Residue replacements in a minibinder against a Paenibacillus ester cyclase

The target is an ester cyclase from an unclassified Paenibacillus: MQKEPMIGPSGYLSIIHMMRSGFSDIQWTVKELVAEGDLIAAHFVMKGTQDGEFLGFPPTSKKIEVKAMNFYRISNGQIIEEYGQPDMLGLLQQIGAIPKA

The starting binder is: GERVRYYTRKEAKEFAKENGVDAEDLDDLEEALEEIMKKLSSPGYSLEERALLVAALMSYMNLDESDDEEVKVIIRN

Predicted structure:
């Protein structure tokens, strides 16, 4: 069963490089993991200071703290689905790229 | 059923090391990620052990992060 592309090692590396290019001190802090049936869900927080250009926005020296979640679905001892959802709206609001709500 | 376990990120990394992944000594972050993802996909691990490997994966993203902050792991059957 293949519904979604897996992120894989190169995908994680790309995310790390992208985040560190704008936030050289970026840290991923896992807060909670839920494992049930064939699913593992990870709740984590990304913290950093925008000391570089990010998504076309110049550095602001502002700090971010945004929540994110990753999901892993396992079938027959194999990861068959993997995806993540960071709070990008919150990130953009925290660096002043868009107005806060 | 629900079981609740608390692990530090350090403990999750130690579990990965015991299972043949040692990202702290690797020069190539992609290689470390390949090893942990390979283990995460291997048959023979329990649901709890796979959760620990996910915690280790997230810790490898930091590489130099060492802290005692706990990760809450909830296992539901």
């Amino acid at each position: 069963m293949q519904k979604e592309p897996m992120i894989g090692p190169s995908g994680y590396l790309s995310i790390i490089h992208m985040m560190r290019s704008g936030f050289s001190d970026i840290q991923w802090t896992v807060k909670e993991l839920v494992a049930e049936g064939d699913l593992i869900a990870a709740h984590f927080v990304m913290k950093g200071t925008q000391d570089g250009e990010f998504l076309g926005f110049p550095p602001t020296s502002k700090k971010i703290e945004v929540k994110a979640m990753n999901f892993y679905r396992i079938s027959n001892g194999q990861i068959i689905e993997e995806y993540g959802q960071p709070d990008m709206l919150g990130l953009l609001q925290q660096i002043g790229a868009i107005p806060k709500a | 059923g629900e079981r609740v376990r608390y692990y530090t990120r350090k403990e999750a990394k130690e579990f990965a090391k015991e299972n043949g992944v040692d990202a702290e000594d690797l020069d190539d972050l992609e290689e470390a990620l390949e090893e942990i993802m390979k283990k995460l996909s291997s048959p023979g691990y329990s649901l709890e052990e796979r959760a620990l490997l996910v915690a280790a994966l997230m810790s490898y993203m930091n590489l130099d992060e060492s802290d005692d902050e706990e990760v809450k792991v909830i296992i539901r059957n």

All structures and binding effects described here are computed predictions, not measurements.

Once Leu63→Trp is introduced into the binder, the predicted interaction weakens. This loop leucine only grazes target Arg20, and tryptophan rests against it more fully. However, binder Met61 leaves target Tyr12 and binder Lys72 loses a backbone hydrogen bond to target Lys31, which may outweigh the gain.

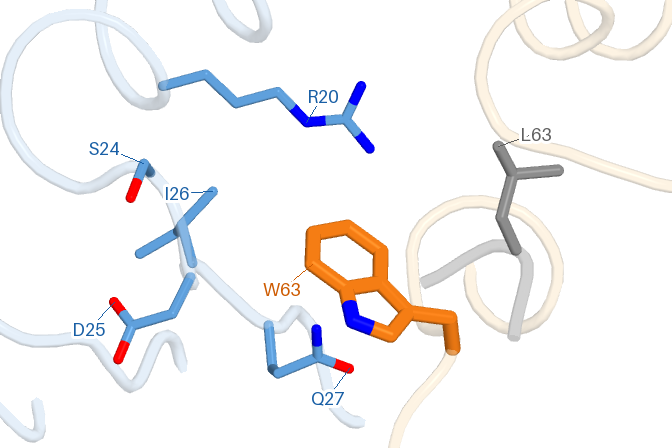
Leu63→Trp near target Arg20 and Gln27, with the old binder overlaid on the new pose, the old side chain gray, the new one orange and target residues blue. Each close-up shows one of several predicted models, with close polar atoms joined by dashes; the discussion ignores those that don't recur across predictions.

Variant Met37→Tyr + Pro43→Thr + Ala51→Trp has far lower predicted affinity than the starting design. Originally, Met37 in helix 2 lies against target Pro9 and Tyr12, while the other two positions make marginal contact. The variant cannot be placed reliably, so crowding by the two aromatic rings is only a guess.

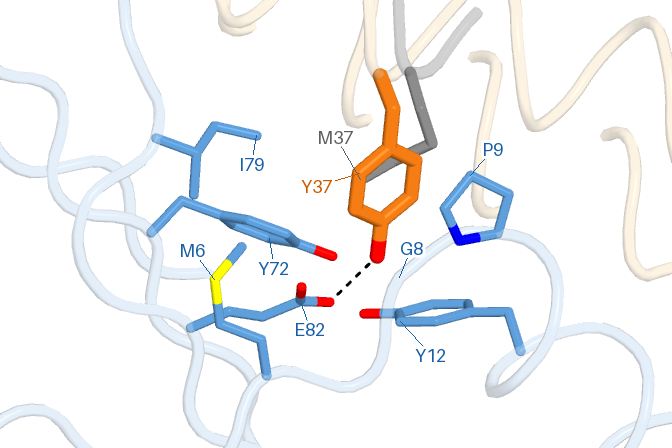
Met37→Tyr with target Pro9, Tyr12 and Ile79.

The binder bearing Leu47→Met + Met58→Phe + Asn62→His is predicted to stick about as well as the starting design, which stays. In helix 3, Met47 shifts from target Ala35 and Glu36 to Asp38, Leu39, Ile40 and Ile74, while Phe58 keeps methionine's partners. Loop His62 gains a hydrogen bond to target Gln27 but loses one to Arg20, so gains and losses may cancel.

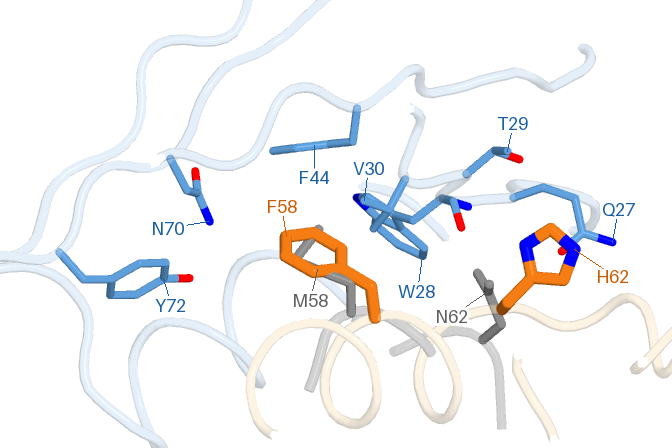
Met58→Phe + Asn62→His with target Gln27, Trp28, Val30 and Phe44.

With Val54→Glu in place, the modelled binder underperforms the starting design. This helix 3 valine sits against target Leu33, Ile40 and Tyr72. Glutamate hydrogen-bonds to that tyrosine but loses the isoleucine, and one bond probably cannot repay the cost of putting a charge on a greasy patch.

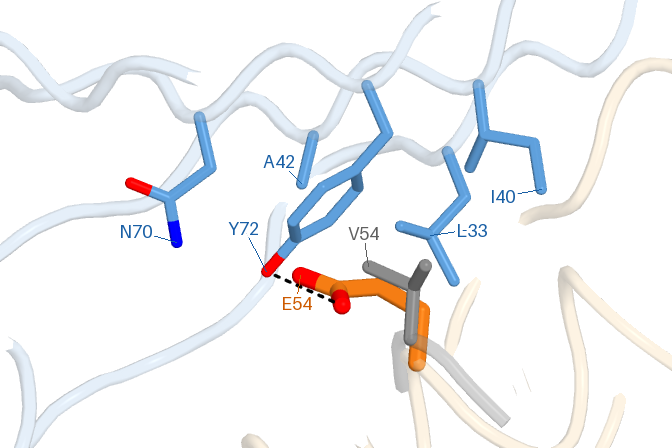
Val54→Glu with target Leu33, Ile40 and Tyr72.

Once Leu40→Tyr + Ala51→Leu + Ile74→Leu is introduced, predicted binding weakens sharply. Tyr40 in helix 2 trades target Ile79 for Ile40 and Ile74, and Leu51 in helix 3 presses on target Leu33 through Ala35. In strand 2, binder Leu74 loses the backbone hydrogen bond to target Ala35. The added bulk may pry the paired strands apart.

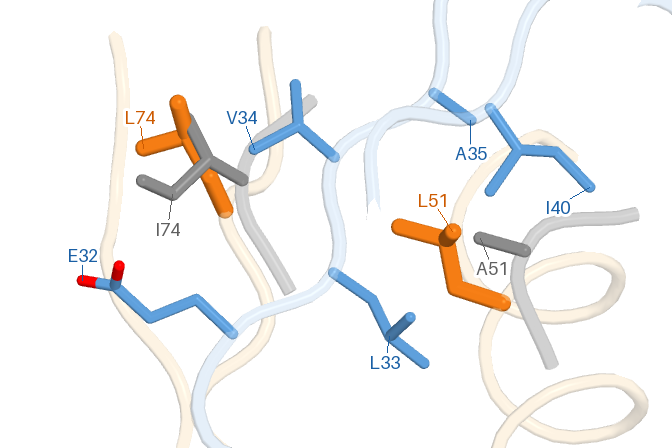
Ile74→Leu + Ala51→Leu with target Leu33, Val34 and Ala35.

For variant Leu29→Pro + Asn62→Asp + Leu63→Ile + Lys72→His, computed affinity is far below that of the starting design. Binder Leu29 originally touches target Leu13 and Ile16, while binder Asn62 and Lys72 supply hydrogen bonds. No dependable arrangement emerges to explain the drop, though proline could disrupt helix 2.

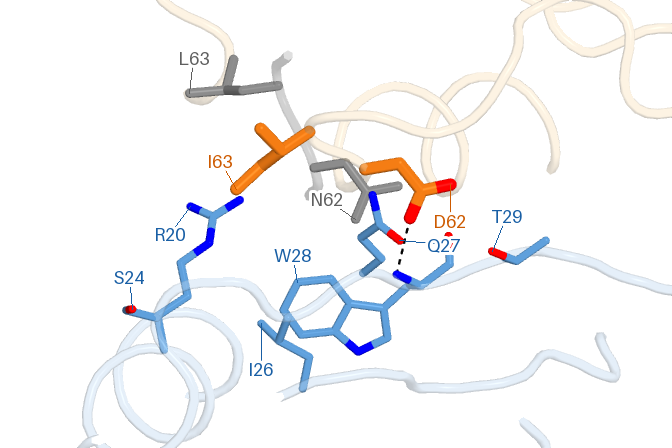
Asn62→Asp + Leu63→Ile with target Arg20, Gln27 and Trp28.

The binder bearing Leu33→Ile is expected to hold on about as well as the starting design, and the replacement is not kept. This helix 2 position retains target Pro9 and exchanges Tyr12 for Leu13, apparently an even trade of hydrophobic contacts.

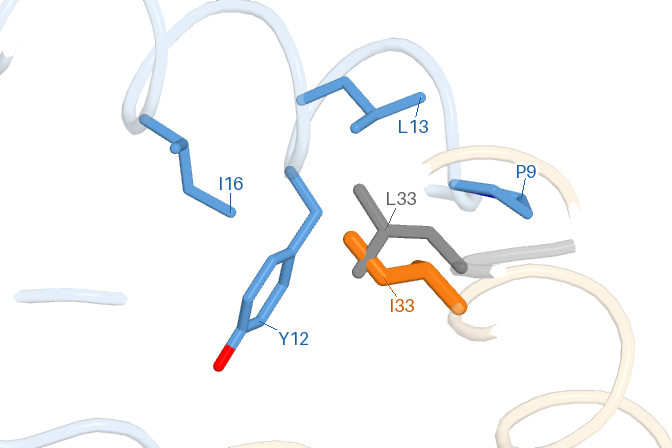
Leu33→Ile with target Pro9, Tyr12 and Leu13.

With Ser41→Ile + Met58→Phe + Met61→Ala in place, the binder roughly matches the starting design in predicted binding, so nothing carries forward. Ile41 in helix 2 settles on target Gly77 through Ile79, which serine only skims, and binder Phe58 adds target Ala42 and Asn70. Shortening binder Met61 gives up target Tyr12, as does binder Leu57, possibly offsetting those gains.

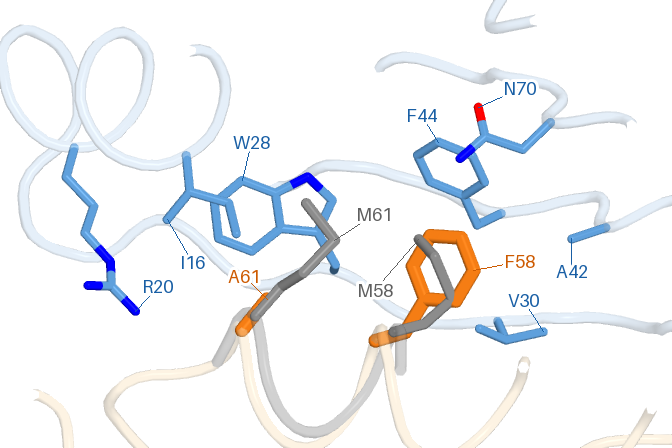
Met58→Phe + Met61→Ala with target Ile16, Trp28, Ala42 and Asn70.

Once Leu33→Glu + Glu34→Gln + Glu65→Ala + Lys72→Arg is introduced, the modelled interaction becomes much weaker. Binder Glu33 puts a charge where leucine meets target Pro9 and Tyr12, a plausible penalty, and binder Gln34 loses that proline. Binder Arg72 gains a salt bridge to target Glu32 but drops a backbone bond to Lys31.

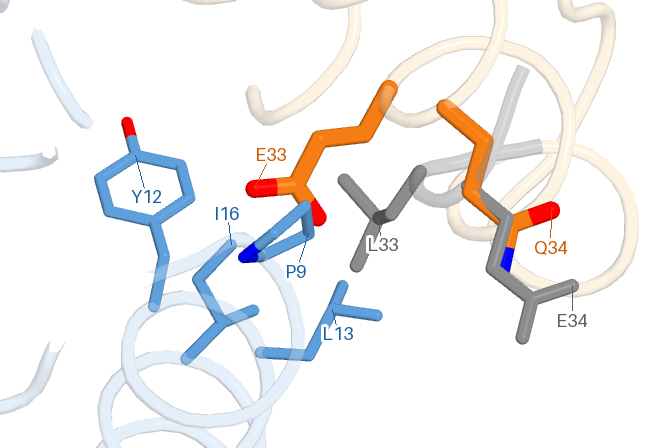
Leu33→Glu + Glu34→Gln with target Pro9, Tyr12 and Leu13.

Variant Met58→Phe has higher predicted affinity than the starting design and becomes the best design so far. The ring keeps methionine's contacts with target Trp28, Val30 and Phe44 and also reaches Asn70. A rigid aromatic side chain probably fills this aromatic-lined pocket better, which suggests that companion replacements mask its benefit in the earlier combinations.

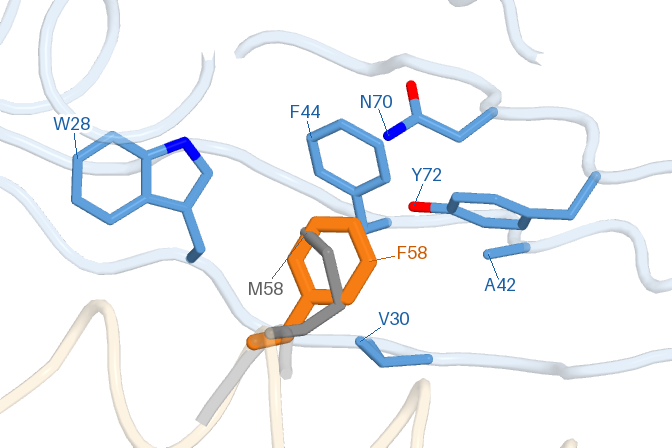
Met58→Phe with target Trp28, Val30, Phe44 and Asn70.

The binder bearing Leu26→Val + Val71→Phe + Val73→Pro is predicted to stick far worse than the best design so far. Binder position 26 has no stable contact, and Phe71 keeps valine's partners. Pro73 nearly loses target Leu33, and binder Lys72 loses its backbone bond to target Lys31, consistent with proline distorting strand 2.

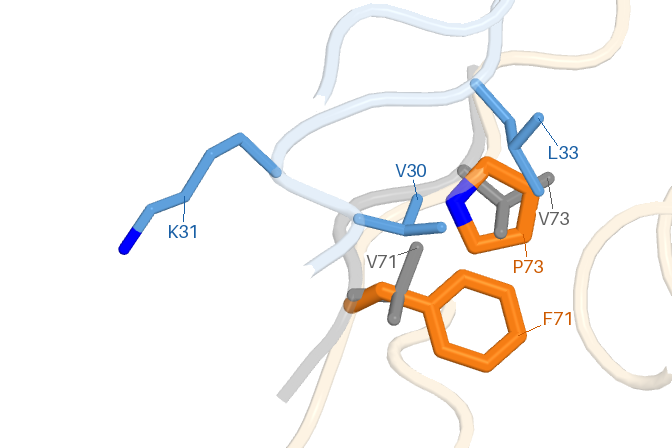
Val71→Phe + Val73→Pro with target Val30, Lys31 and Leu33.

With Glu34→Phe + Ala55→Val + Leu57→Trp + Glu69→Leu in place, the binder is expected to underperform the best design so far. Its new rings find no new partners: Phe34 still meets target Pro9, and Trp57 target Tyr12. Meanwhile binder Leu33, Leu40 and Val71 lose packing, so the bulk may unsettle the fit.

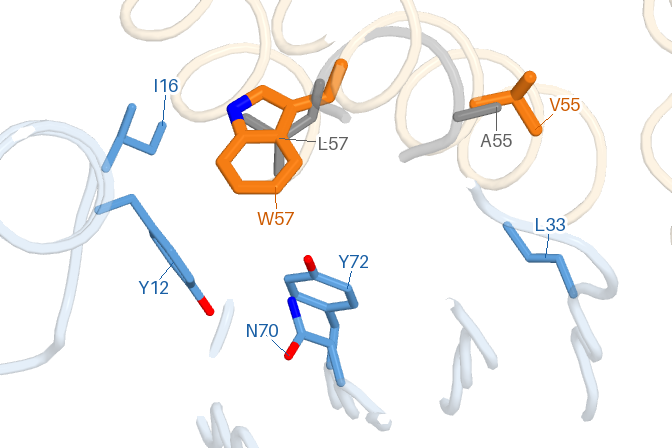
Leu57→Trp + Ala55→Val with target Tyr12 and Leu33.

Once Ser41→Tyr + Tyr45→Gly + Ser59→Phe + Val71→Ile is introduced, the predicted interaction strengthens, and all four are kept. Where serine touches only target Gln78, binder Tyr41 spans target Gly8, Pro9, Ile79 and Glu82, with a hydrogen bond to Glu82 and a backbone one to Gln78. Binder Leu40 and Gly44 gain backbone bonds to target Ile79 and Asn76, respectively, perhaps helped by flexible Gly45 in the binder loop. Binder Phe59 has no stable contact, and Ile71 retains only target Val30. Tyrosine looks like the main contributor, but it is not tested alone.

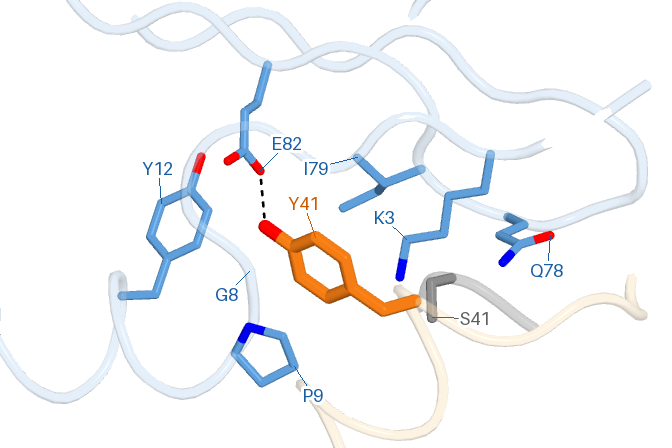
Ser41→Tyr with target Pro9, Gln78, Ile79 and Glu82, the old binder overlaid on the new pose.

Variant Glu30→Leu + Glu34→Arg + Leu40→Ile + Gly44→Ser has much lower computed affinity than the best design so far. Leu30 in helix 2 cannot reproduce glutamate's hydrogen bond to target His17 or its salt bridge to target Arg20. Binder positions 40 and 44 lose their new backbone bonds, and Tyr41 loses its hydrogen bonds too, suggesting that this polar network matters.

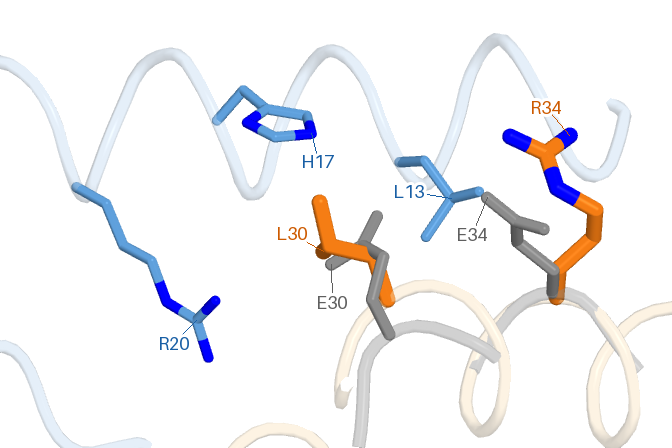
Glu30→Leu + Glu34→Arg with target Leu13, His17 and Arg20.

The binder bearing Arg3→Lys is predicted to stick about as well as the best design so far, which stays. The replacement preserves a positive charge in strand 1, and neither side chain consistently reaches the target.

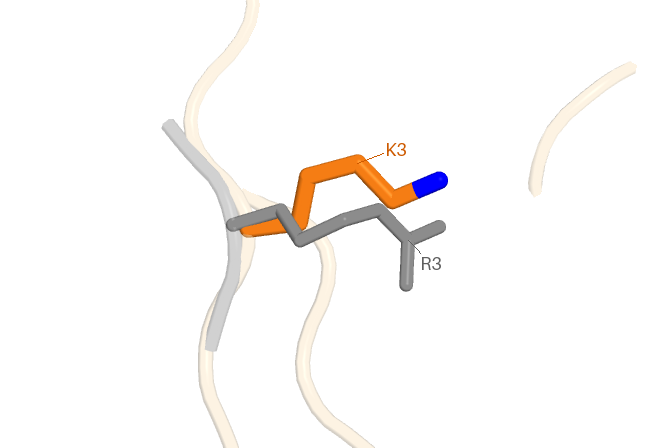
Arg3→Lys, with no target residue close enough to draw.

With Arg3→Lys + Glu24→Val + Glu69→Ser in place, the binder is predicted to outbind the best design so far, and all three carry forward. None of the new side chains holds a target contact, so there is no direct explanation. Elsewhere, binder Leu33, Met37 and Leu57 gain target Ile16, Leu13 and Tyr12, respectively. Since Lys3 alone changes little, removing the loop glutamates may help indirectly.

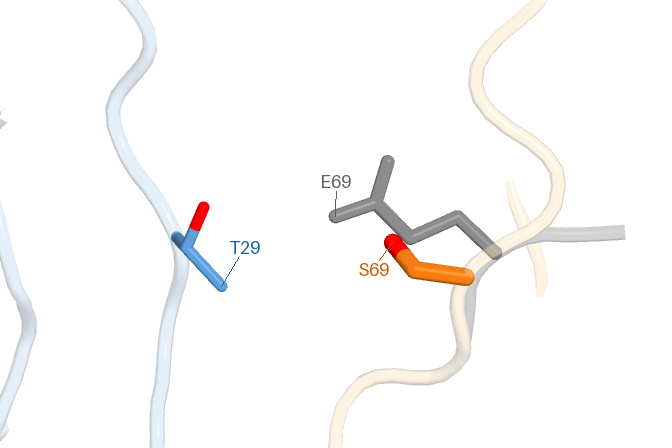
Glu69→Ser with target Thr29.

Once Tyr41→Met + Arg50→Met + Val54→Ile is introduced, modelled binding weakens. Binder Met41 keeps the backbone bond to target Gln78 but loses the ring's broad packing and its bond to target Glu82. In helix 3, Met50 trades a hydrogen bond to target Gly77 for more packing, and Ile54 keeps valine's partners. Losing the tyrosine is a likely cause, though not an isolated one.

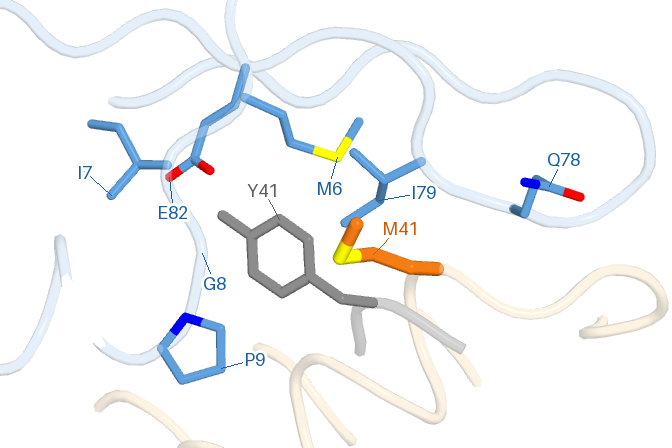
Tyr41→Met with target Met6, Pro9, Gln78 and Glu82.

For variant Glu34→Leu + Gly44→Gln + Ile75→Val, predicted affinity falls far below the best design so far. Binder Leu34 leaves target Leu13, and binder Gln44 loses the backbone bond to target Asn76, while position 75 remains peripheral. Both variants replacing Gly44 lose this bond, so the loop may need glycine's geometry, although both also replace binder Glu34.

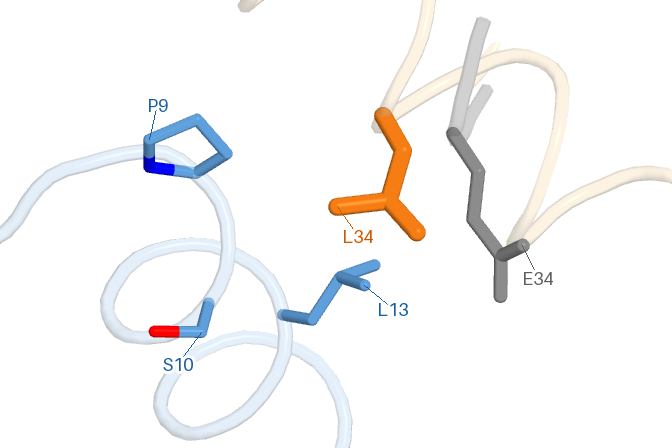
Glu34→Leu with target Pro9, Ser10 and Leu13.

The binder bearing Leu47→Ser + Leu57→Ile + Leu63→Thr + Arg76→Thr is expected to stick far worse than the best design so far. Binder Ser47 gives up packing against target Ala35, Glu36, Ile40 and Ile74 for a hydrogen bond to target Gly37. Binder Ile57 and Thr63 merely brush target Tyr12 and Arg20, respectively, while Thr76 preserves arginine's contacts. Lost leucine packing is the likeliest explanation.

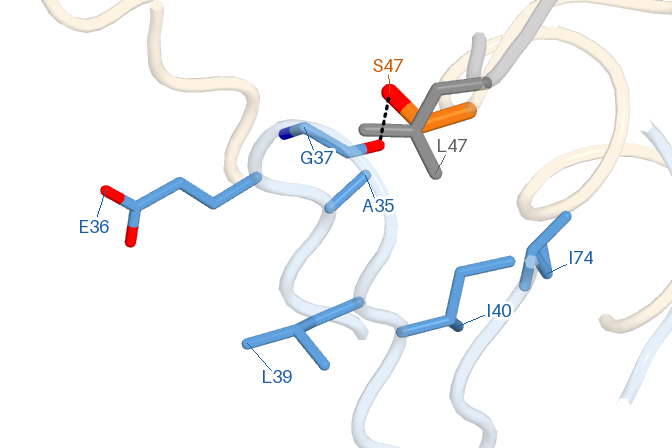
Leu47→Ser with target Ala35, Gly37, Ile40 and Ile74.

The best design overall, predicted to bind far better than the start, carries Arg3→Lys + Glu24→Val + Ser41→Tyr + Tyr45→Gly + Met58→Phe + Ser59→Phe + Glu69→Ser + Val71→Ile: GEKVRYYTRKEAKEFAKENGVDAVDLDDLEEALEEIMKKLYSPGGSLEERALLVAALFFYMNLDESDDSEIKVIIRN

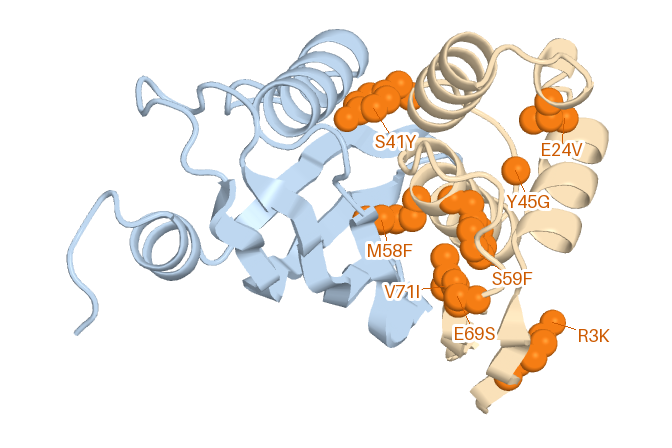
The whole final complex, with the target pale blue, the binder pale orange and side chains that differ from the start as orange spheres.

Against this target, the predictions favor two aromatic anchors on the binder. Phe58, the only gain shown in isolation, fits among target Trp28, Val30 and Phe44, and Tyr41 covers the area around target Pro9 and Ile79 while hydrogen-bonding to target Glu82. Around them, they favor aliphatic side chains at binder positions 47 and 54 facing target Ile40, and hydrophobic ones at 33, 37, 57 and 61 along the target helix bearing Tyr12 and Ile16.

The favored polar contacts, judged from combined replacements, are binder Glu30 with target Arg20, the backbones of binder Leu40 and Gly44 with target Ile79 and Asn76, and a regular strand at binder positions 72 to 76 paired with target Leu33 through Ala35. The predictions disfavor glutamate at binder position 54 and tryptophan at 63. Less certainly, they argue against a charge at 33, bulk at 51, a small polar residue at 47, replacing Gly44, and proline in helix 2 or strand 2.